The target was the MntA family adenylyltransferase antitoxin of a type VII toxin-antitoxin system from Desulfallas sp. Bu1-1. Its site comprised a helical surface bearing both nonpolar and acidic side chains, together with neighbouring loop and strand residues.

Target sequence: MARTAHTPGLINIEPFIPALLKYFANNNDITAAYLYGSYGTGAQTPLSDVDLGILLTQGVKRTLIKQMEIESDIAGICRNDDINVLILNDGPVLLQFKVISTGRLLYERDPHTVNNFQEIFYPRSIF

Starting minibinder, 63 residues: MISIEELVEEVIKALDELEEASPKDKYMRLIIKRFRKYLKENPNDRKFLERMYKEVKELIKKQ

This is the structural model for those sequences.
């Protein structure tokens, strides 16, 4: 009691991951999902939002409506409105790199999705 | 070009209109809640507000 009653609750996303994976697998608009920010690195505090980076499937229209739909769906699954979704497809390159390099990959639809996306950021040396 | 304060007011009006046009749509109510959150958090980002206004007006047309 004392340890749970005196600590403001950190959002523990781990119990919700199986339901999130099912949601991602059933939503063909989503090809990859990362947990990033403080929850991606394990540095979360009770005031931290849960940050998710979403890579949309090629051809999906990248609208604020789509972002809000996905964010609302995830918030419902996690029972937590402190969810932020970033659509990775068109984000700033530095933010995309931060998500890939420091985040935790939760879901990918096929084995080459992350590799193809990551090659954008790693220079290829010829010599 | 309208002021940012006027644009915020137009976005609020559009969200109110969308909500009234979809009174029994619980899923749309959740979407509107996310839009209102982002409006509150981004009251000075003109490009974002313009994008939000445009997309909300498109949703109204689909109702």
């Amino acid at each position: 009691m004392a340890r749970t009653a005196h600590t403001p609750g950190l959002i523990n996303i781990e119990p919700f991951i199986p339901a999130l994976l099912k949601y991602f697998a059933n939503n063909n608009d989503i090809t990859a999902a990362y947990l990033y920010g403080s929850y991606g690195t394990g540095a979360q505090t009770p005031l931290s939002d849960v940050d998710l980076g979403i890579l949309l499937t090629q051809g999906v229209k990248r609208t604020l409506i789509k972002q809000m739909e996905i964010e609302s769906d995830i918030a419902g699954i996690c029972r937590n409105d402190d969810i932020n979704v970033l659509i990775l497809n068109d984000g700033p390159v530095l933010l995309q790199f931060k998500v890939i390099s420091t985040g935790r990959l939760l879901y990918e639809r096929d084995p080459h999705t992350v590799n193809n996306f990551q090659e954008i950021f790693y220079p290829r040396s010829i010599f | 070009m309208i002021s940012i304060e006027e644009l915020v007011e137009e976005v609020i009006k559009a969200l109110d209109e969308l909500e009234e046009a979809s009174p029994k749509d619980k899923y749309m109510r959740l979407i509107i809640k996310r839009f209102r959150k982002y409006l509150k958090e981004n009251p000075n980002d003109r490009k974002f507000l313009e994008r939000m206004y445009k997309e909300v007006k498109e949703l109204i047309k689909k109702q």

Structures and changes in binding alike came from computational prediction, not from laboratory measurement.

In the starting model, the binder's second and third helices lay across target Leu64, Ile65 and Met68. Around this hydrophobic patch, the target offered the carboxylates of Glu69, Glu71, Asp73 and Asp81, the amide of Asn84 and several backbone groups. Each variant carried one replacement in the binder and was compared with the best design so far, initially the starting design.

Under p.Leu30Phe, predicted binding to the target was severely impaired. Leu30, in the binder's second helix, had only grazed target Ser72, yet with phenylalanine the binder could not be placed reliably. So slight a contact did not explain the loss, although the larger ring may have crowded the interface.

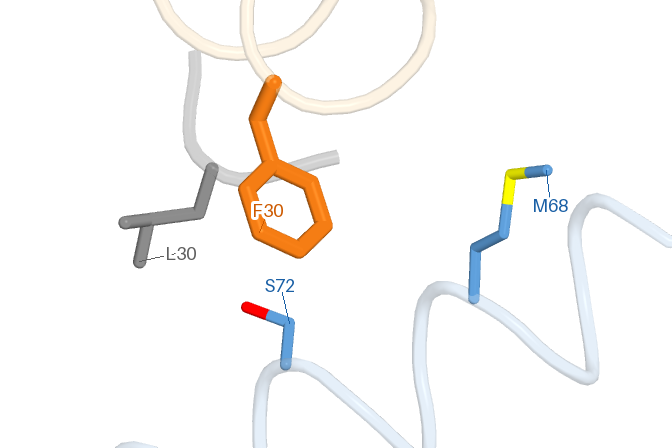
The p.Leu30Phe replacement beside target Met68 and Ser72, with the old side chain in gray, the new one in orange and target residues in blue. Here and below, any dashes link polar atoms that lie close in one sampled model; the text follows the consensus of the predictions, so the two can differ.

When p.Phe35Tyr was introduced, the computed verdict was a large impairment. Phe35, also in the second helix, had rested against target Leu64, Ile65 and Met68, whereas the tyrosine variant gave no dependable complex. Tyrosine differs only by a hydroxyl, which suggested that this nonpolar patch offered neither room nor a hydrogen-bonding partner for the added group.

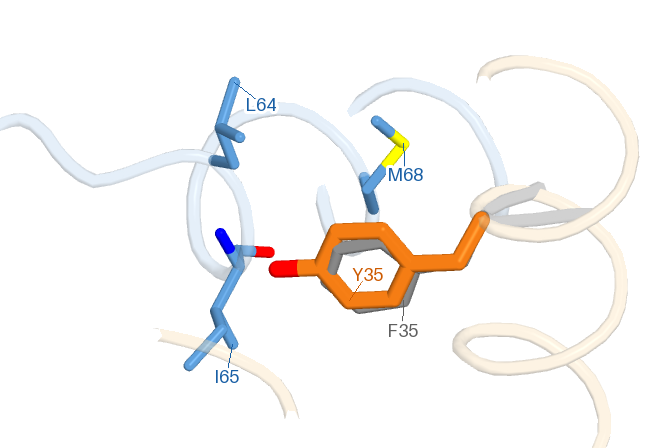
The p.Phe35Tyr variant overlaid on the earlier pose, with target Leu64, Ile65 and Met68.

With p.Glu55Asp swapped in, the design ended up a much weaker binder in the prediction. From the third helix, Glu55 had lain against target Thr63, Leu64 and Ile65 and hydrogen-bonded to the backbone of the latter two. Aspartate left the binding mode uncertain. It kept the charge but was a methylene shorter, probably too short to reach those backbone amides.

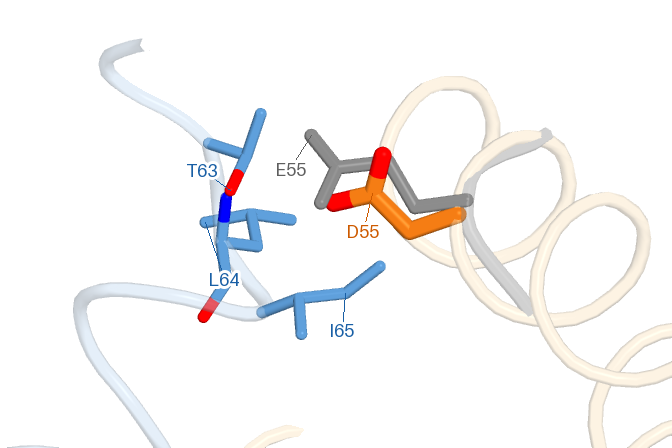
The p.Glu55Asp variant overlaid on the earlier pose, with target Thr63, Leu64 and Ile65.

Modelled binding under p.Leu30Val was greatly impaired, and no trustworthy arrangement of the two chains emerged. Both a larger and a smaller side chain had now fared badly at a position that merely brushed target Ser72. Leucine may therefore have mattered for the shape of the binder's own helix, a conformation it favors more than either valine or phenylalanine does.

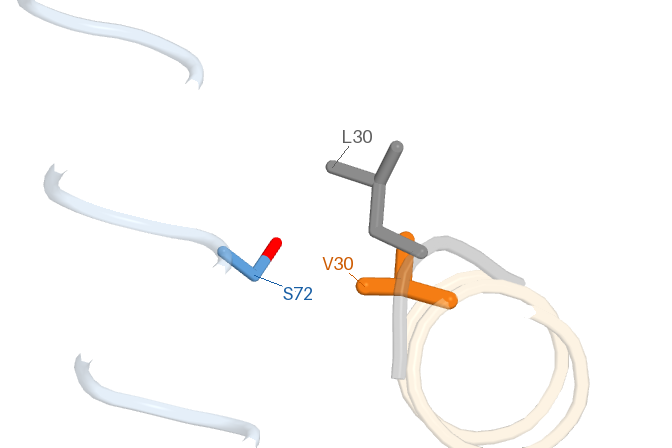
The p.Leu30Val replacement beside target Ser72.

For p.Lys24Asp, the predicted verdict was impairment. Position 24 lay in a binder loop, and neither lysine nor aspartate kept up any contact with the target, so direct interactions gave no explanation. Reversing the charge may have made the binder less complementary to an acidic site, or may have altered the loop itself.

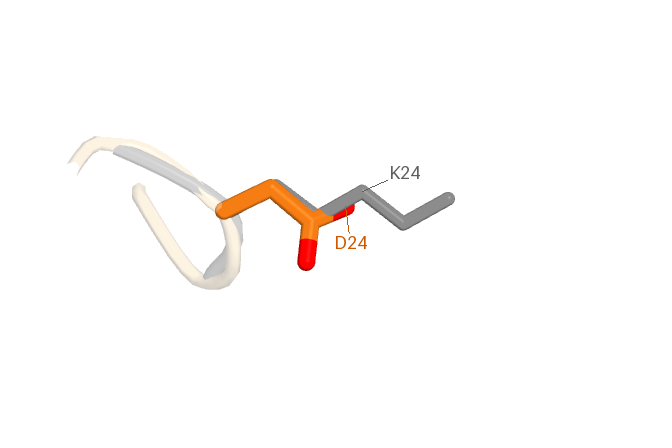
The p.Lys24Asp replacement, with the earlier binder overlaid on the new pose and no target residue near enough to be drawn.

Swapping in p.Phe35Pro left a design expected to bind far more weakly. The ring that had covered target Leu64, Ile65 and Met68 was gone, and the binder's position became indeterminate. Proline lacks the amide hydrogen needed within a helix, so it plausibly distorted the second helix as well as removing hydrophobic surface.

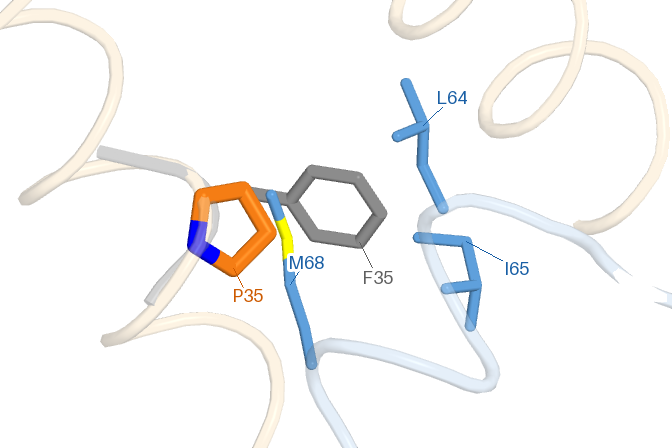
The p.Phe35Pro replacement with target Leu64, Ile65 and Met68.

Under p.Arg34Ile, computed binding was severely impaired. Arg34 had extended from the second helix along target Met68 and Glu71, forming salt bridges with Glu71 and Asp81 and hydrogen bonds to the backbone of Asp81 and Ile83. The isoleucine variant had no convincing placement. A short hydrocarbon side chain could presumably replace none of the polar interactions by which arginine linked these parts of the target.

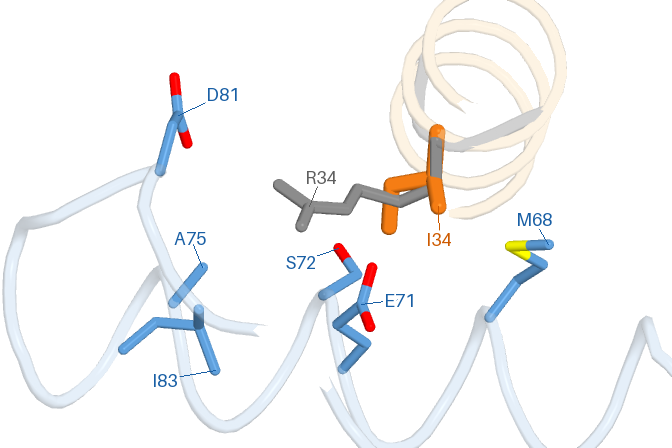
The p.Arg34Ile variant overlaid on the earlier pose, with target Met68, Glu71, Ser72, Ala75, Asp81 and Ile83.

When p.Phe35His was introduced, the verdict was a large loss of predicted binding. Phenylalanine's fit against target Leu64, Ile65 and Met68 gave way to an uncertain complex. Histidine is aromatic but smaller and more polar. Taken with the tyrosine and proline results, this implied that the position needed a substantial, wholly nonpolar side chain.

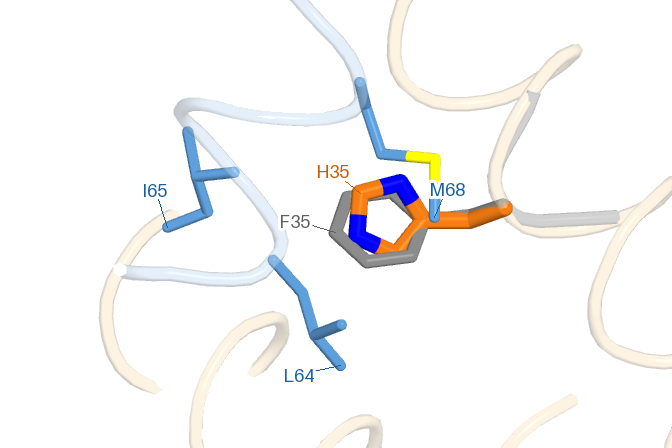
The p.Phe35His variant overlaid on the earlier pose, with target Leu64, Ile65 and Met68.

With p.Arg34Ser, the design came out a weaker binder in the model. Arginine's network around target Glu71, Asp81 and Ile83 disappeared, and the binder adopted a different pose, in which Ser34 hydrogen-bonded to target Tyr36 and touched target Leu95. The loss was smaller than with isoleucine, but because the binder had moved, this was no evidence that serine suited the original site.

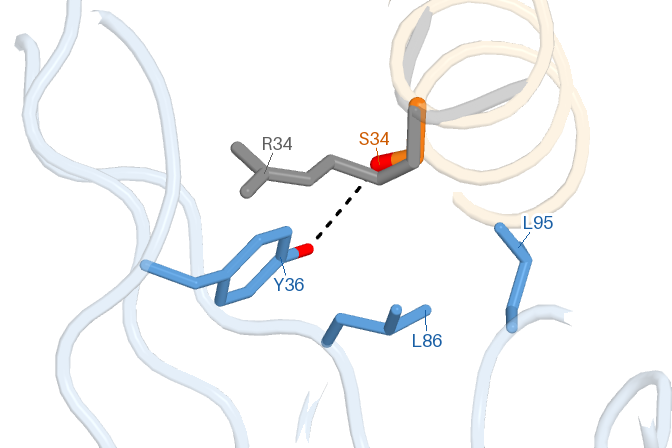
The p.Arg34Ser replacement with target Tyr36, Leu86 and Leu95, the earlier binder overlaid on the new pose.

Predicted binding under p.Glu55Tyr was heavily impaired. Where glutamate had engaged the backbone of target Leu64 and Ile65, tyrosine yielded no well-defined complex. A bulky, neutral phenol was probably a poor substitute for a carboxylate accepting hydrogen bonds from neighbouring amides.

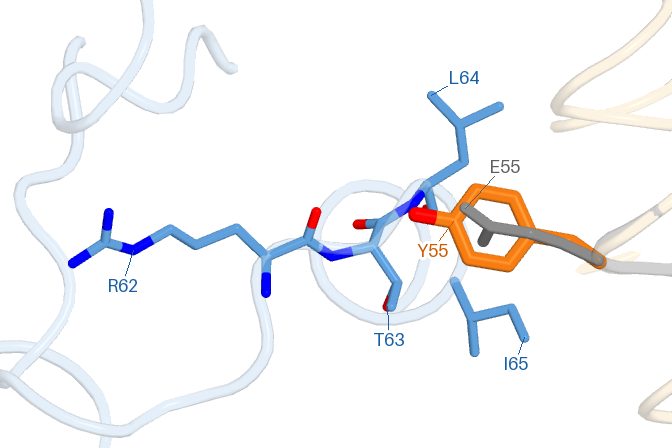
The p.Glu55Tyr variant overlaid on the earlier pose, with target Arg62, Thr63, Leu64 and Ile65.

Once p.Lys33Ala was introduced, the computed verdict was impairment. Lys33, in the second helix, had formed a salt bridge with target Asp81, whereas alanine made no lasting contact. The ion pair thus appeared to contribute even though binder Arg34 engaged the same carboxylate in the starting design.

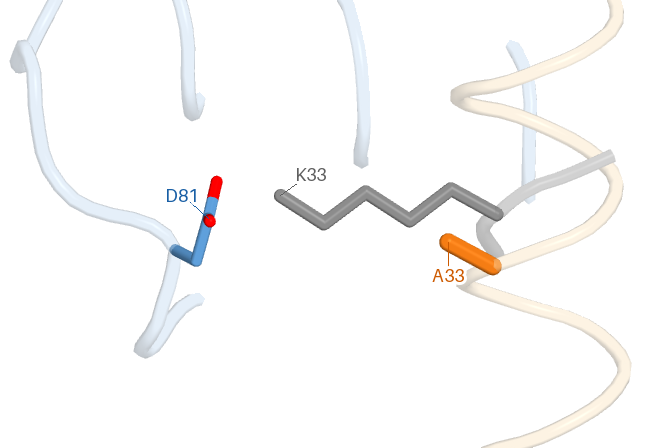
The p.Lys33Ala replacement beside target Asp81.

Swapping in p.Arg34Lys produced a far weaker binder by prediction. Although the positive charge survived, the binder could no longer be located with confidence. Arginine's planar guanidinium donates hydrogen bonds across a broad edge, and lysine's compact ammonium group probably could not serve target Glu71, Asp81 and the nearby backbone together. With isoleucine and serine also unfavorable, geometry seemed to matter as well as charge.

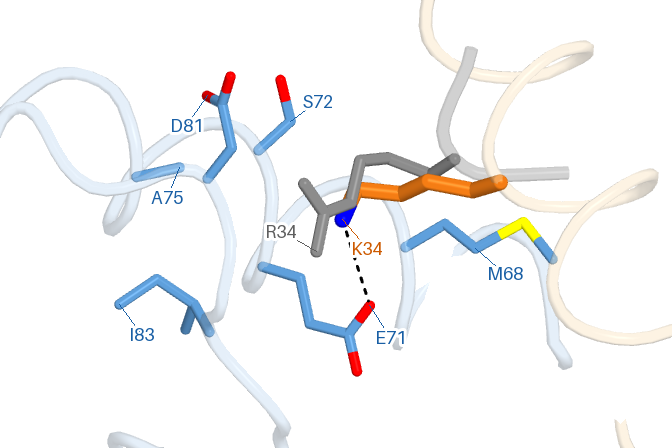
The p.Arg34Lys replacement with target Met68, Glu71, Ser72, Ala75, Asp81 and Ile83.

Under p.Ile31Leu, modelled binding was impaired. Both isomers leaned from the second helix onto target Met68 and Glu69, so the identity of their partners did not account for the difference. Moving the branch point may have made the fit less snug.

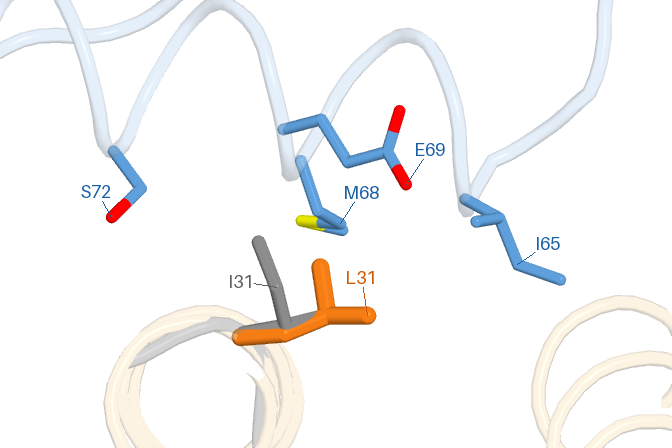
The p.Ile31Leu replacement with target Ile65, Met68, Glu69 and Ser72.

For p.Arg51Ser, the predicted verdict was severe impairment. Arg51, in the third helix, had lain against target Leu64 and donated a hydrogen bond to the backbone of target Arg62. With serine, no reliable binding mode was found, most likely because so short a side chain could reach neither partner.

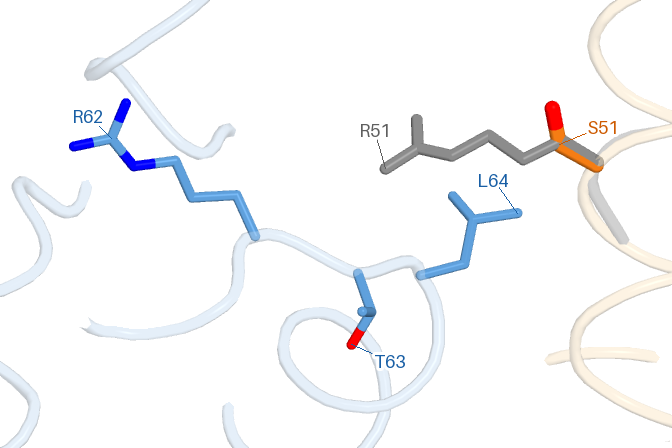
The p.Arg51Ser variant overlaid on the earlier pose, with target Arg62, Thr63 and Leu64.

With p.Arg51Gln in place, the design was computed to bind much more weakly. Glutamine retained the contact with target Leu64 but lost the hydrogen bond to the backbone of target Arg62. Read alongside serine, this suggested that touching Leu64 was insufficient, and that arginine's reach to the carbonyl, its charge or both were needed.

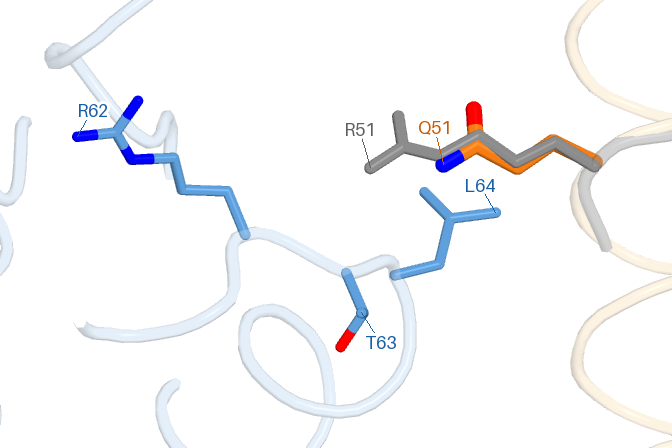
The p.Arg51Gln replacement with target Arg62, Thr63 and Leu64.

Under p.Tyr27His, predicted binding to the target was improved. Tyr27, early in the second helix, had pressed against target Glu69 and hydrogen-bonded to target Asp73, while histidine only skimmed both. These lighter contacts did not explain the gain, though a smaller polar ring may have been easier to accommodate beside the carboxylates. The variant became the best design so far, and His27 was carried forward.

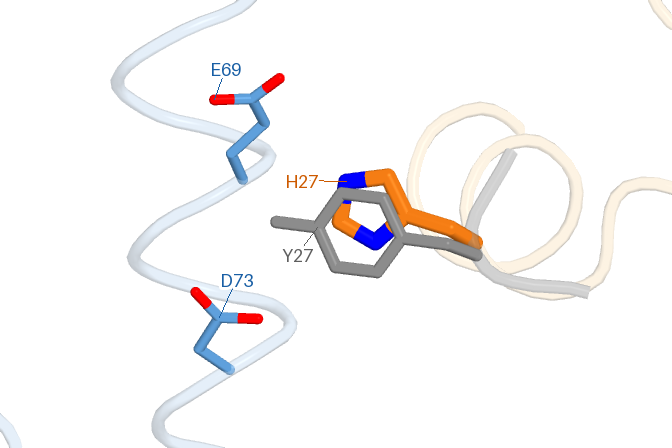
The p.Tyr27His replacement beside target Glu69 and Asp73.

When p.Glu55Asn was introduced into the His27 design, the computed verdict was a large impairment. Glutamate's hold on the backbone of target Leu64 and Ile65 gave way to an unresolved placement. Asparagine is both shorter and neutral, and together with aspartate and tyrosine it pointed to a need for a carboxylate at glutamate's length. Glu55 was retained.

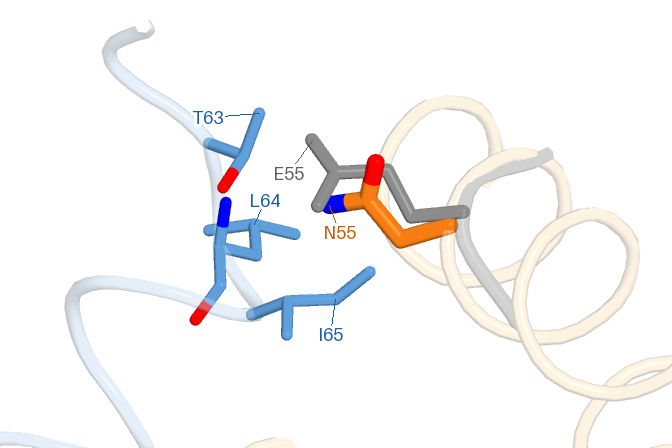
The p.Glu55Asn variant overlaid on the earlier pose, with target Thr63, Leu64 and Ile65.

Swapping p.Lys37Asp into the His27 design gave a far weaker predicted binder. Lys37, in the second helix, had hydrogen-bonded to target Asn84, and with aspartate no credible complex was obtained. Besides shortening the side chain, the replacement brought negative charge toward an already acidic surface, where repulsion was likely. Lys37 stayed.

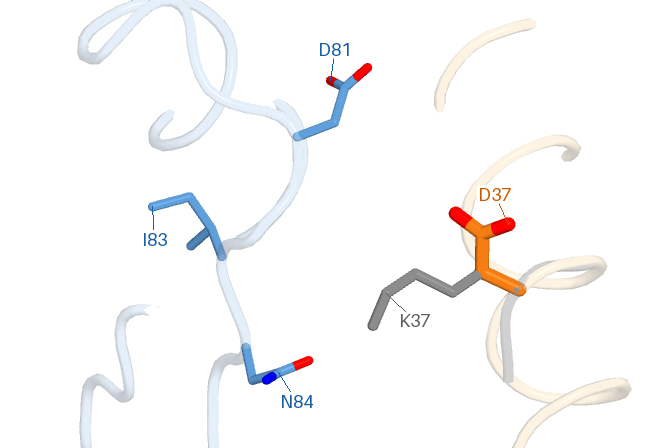
The p.Lys37Asp variant overlaid on the earlier pose, with target Asp81, Ile83 and Asn84.

Under p.Tyr38His, modelled binding was improved over the His27 design, and the replacement was kept. Like tyrosine, histidine reached from the second helix to target Met68 and Glu71 and hydrogen-bonded to Glu71. The new contacts arose elsewhere: binder Arg34 now also lay against target Ser72, and binder Lys37 gained a salt bridge with target Asp49. The shorter side chain may have let the helix settle more favorably while preserving its own interactions.

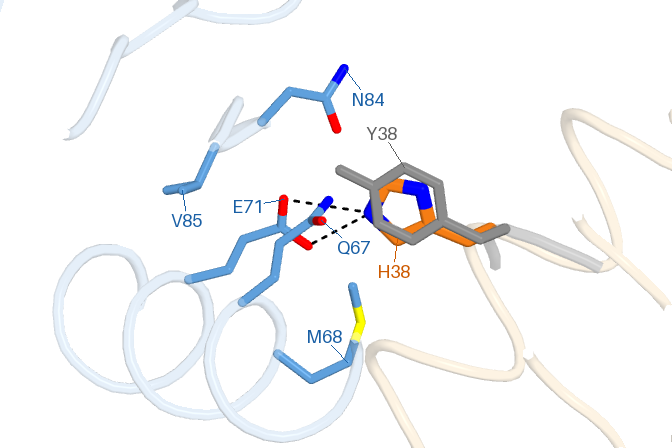
The p.Tyr38His replacement with target Gln67, Met68, Glu71, Asn84 and Val85.

The best design overall was p.Tyr27His + p.Tyr38His. Its predicted binding was far better than that of the starting design, and its interface was modelled with confidence.

Final sequence: MISIEELVEEVIKALDELEEASPKDKHMRLIIKRFRKHLKENPNDRKFLERMYKEVKELIKKQ

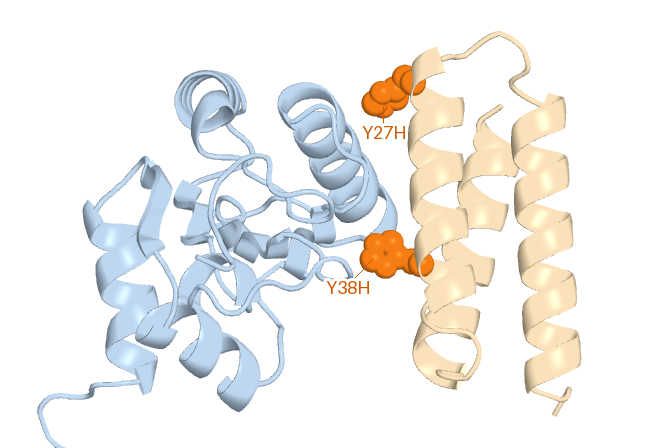
The whole final complex, with the target in pale blue, the binder in pale orange and the side chains that differ from the start as orange spheres.

Taken together, the predictions favored a binder that covered the target's hydrophobic patch and secured its borders with long, charged side chains. At the centre, binder position 35 did best with phenylalanine against target Leu64, Ile65 and Met68, flanked by the binder's Phe48 and Leu59, which were never varied. On one side, binder Arg51 and Glu55 supplied hydrogen bonds to the target backbone at Arg62, Leu64 and Ile65. On the other, binder Arg34 joined target Glu71, Asp81 and Ile83, while Lys33 paired with target Asp81 and Lys37 with target Asp49 and Asn84. Histidine was preferred to tyrosine at binder positions 27 and 38, both next to target carboxylates, and Leu30 and Ile31 were best left as they were. Binder Glu41 ended up near the like charge of target Asp49, a possible liability that went untested.

The predictions disfavored polar rings or proline on the hydrophobic patch, shortening of the side chains that reached the target backbone, and removal or reversal of the binder's positive charges. Chemical similarity was no safeguard: lysine for Arg34, aspartate for Glu55 and tyrosine for Phe35 each cost much of the predicted binding, which suggested that this site selected for the length and shape of a side chain as well as for its chemical class.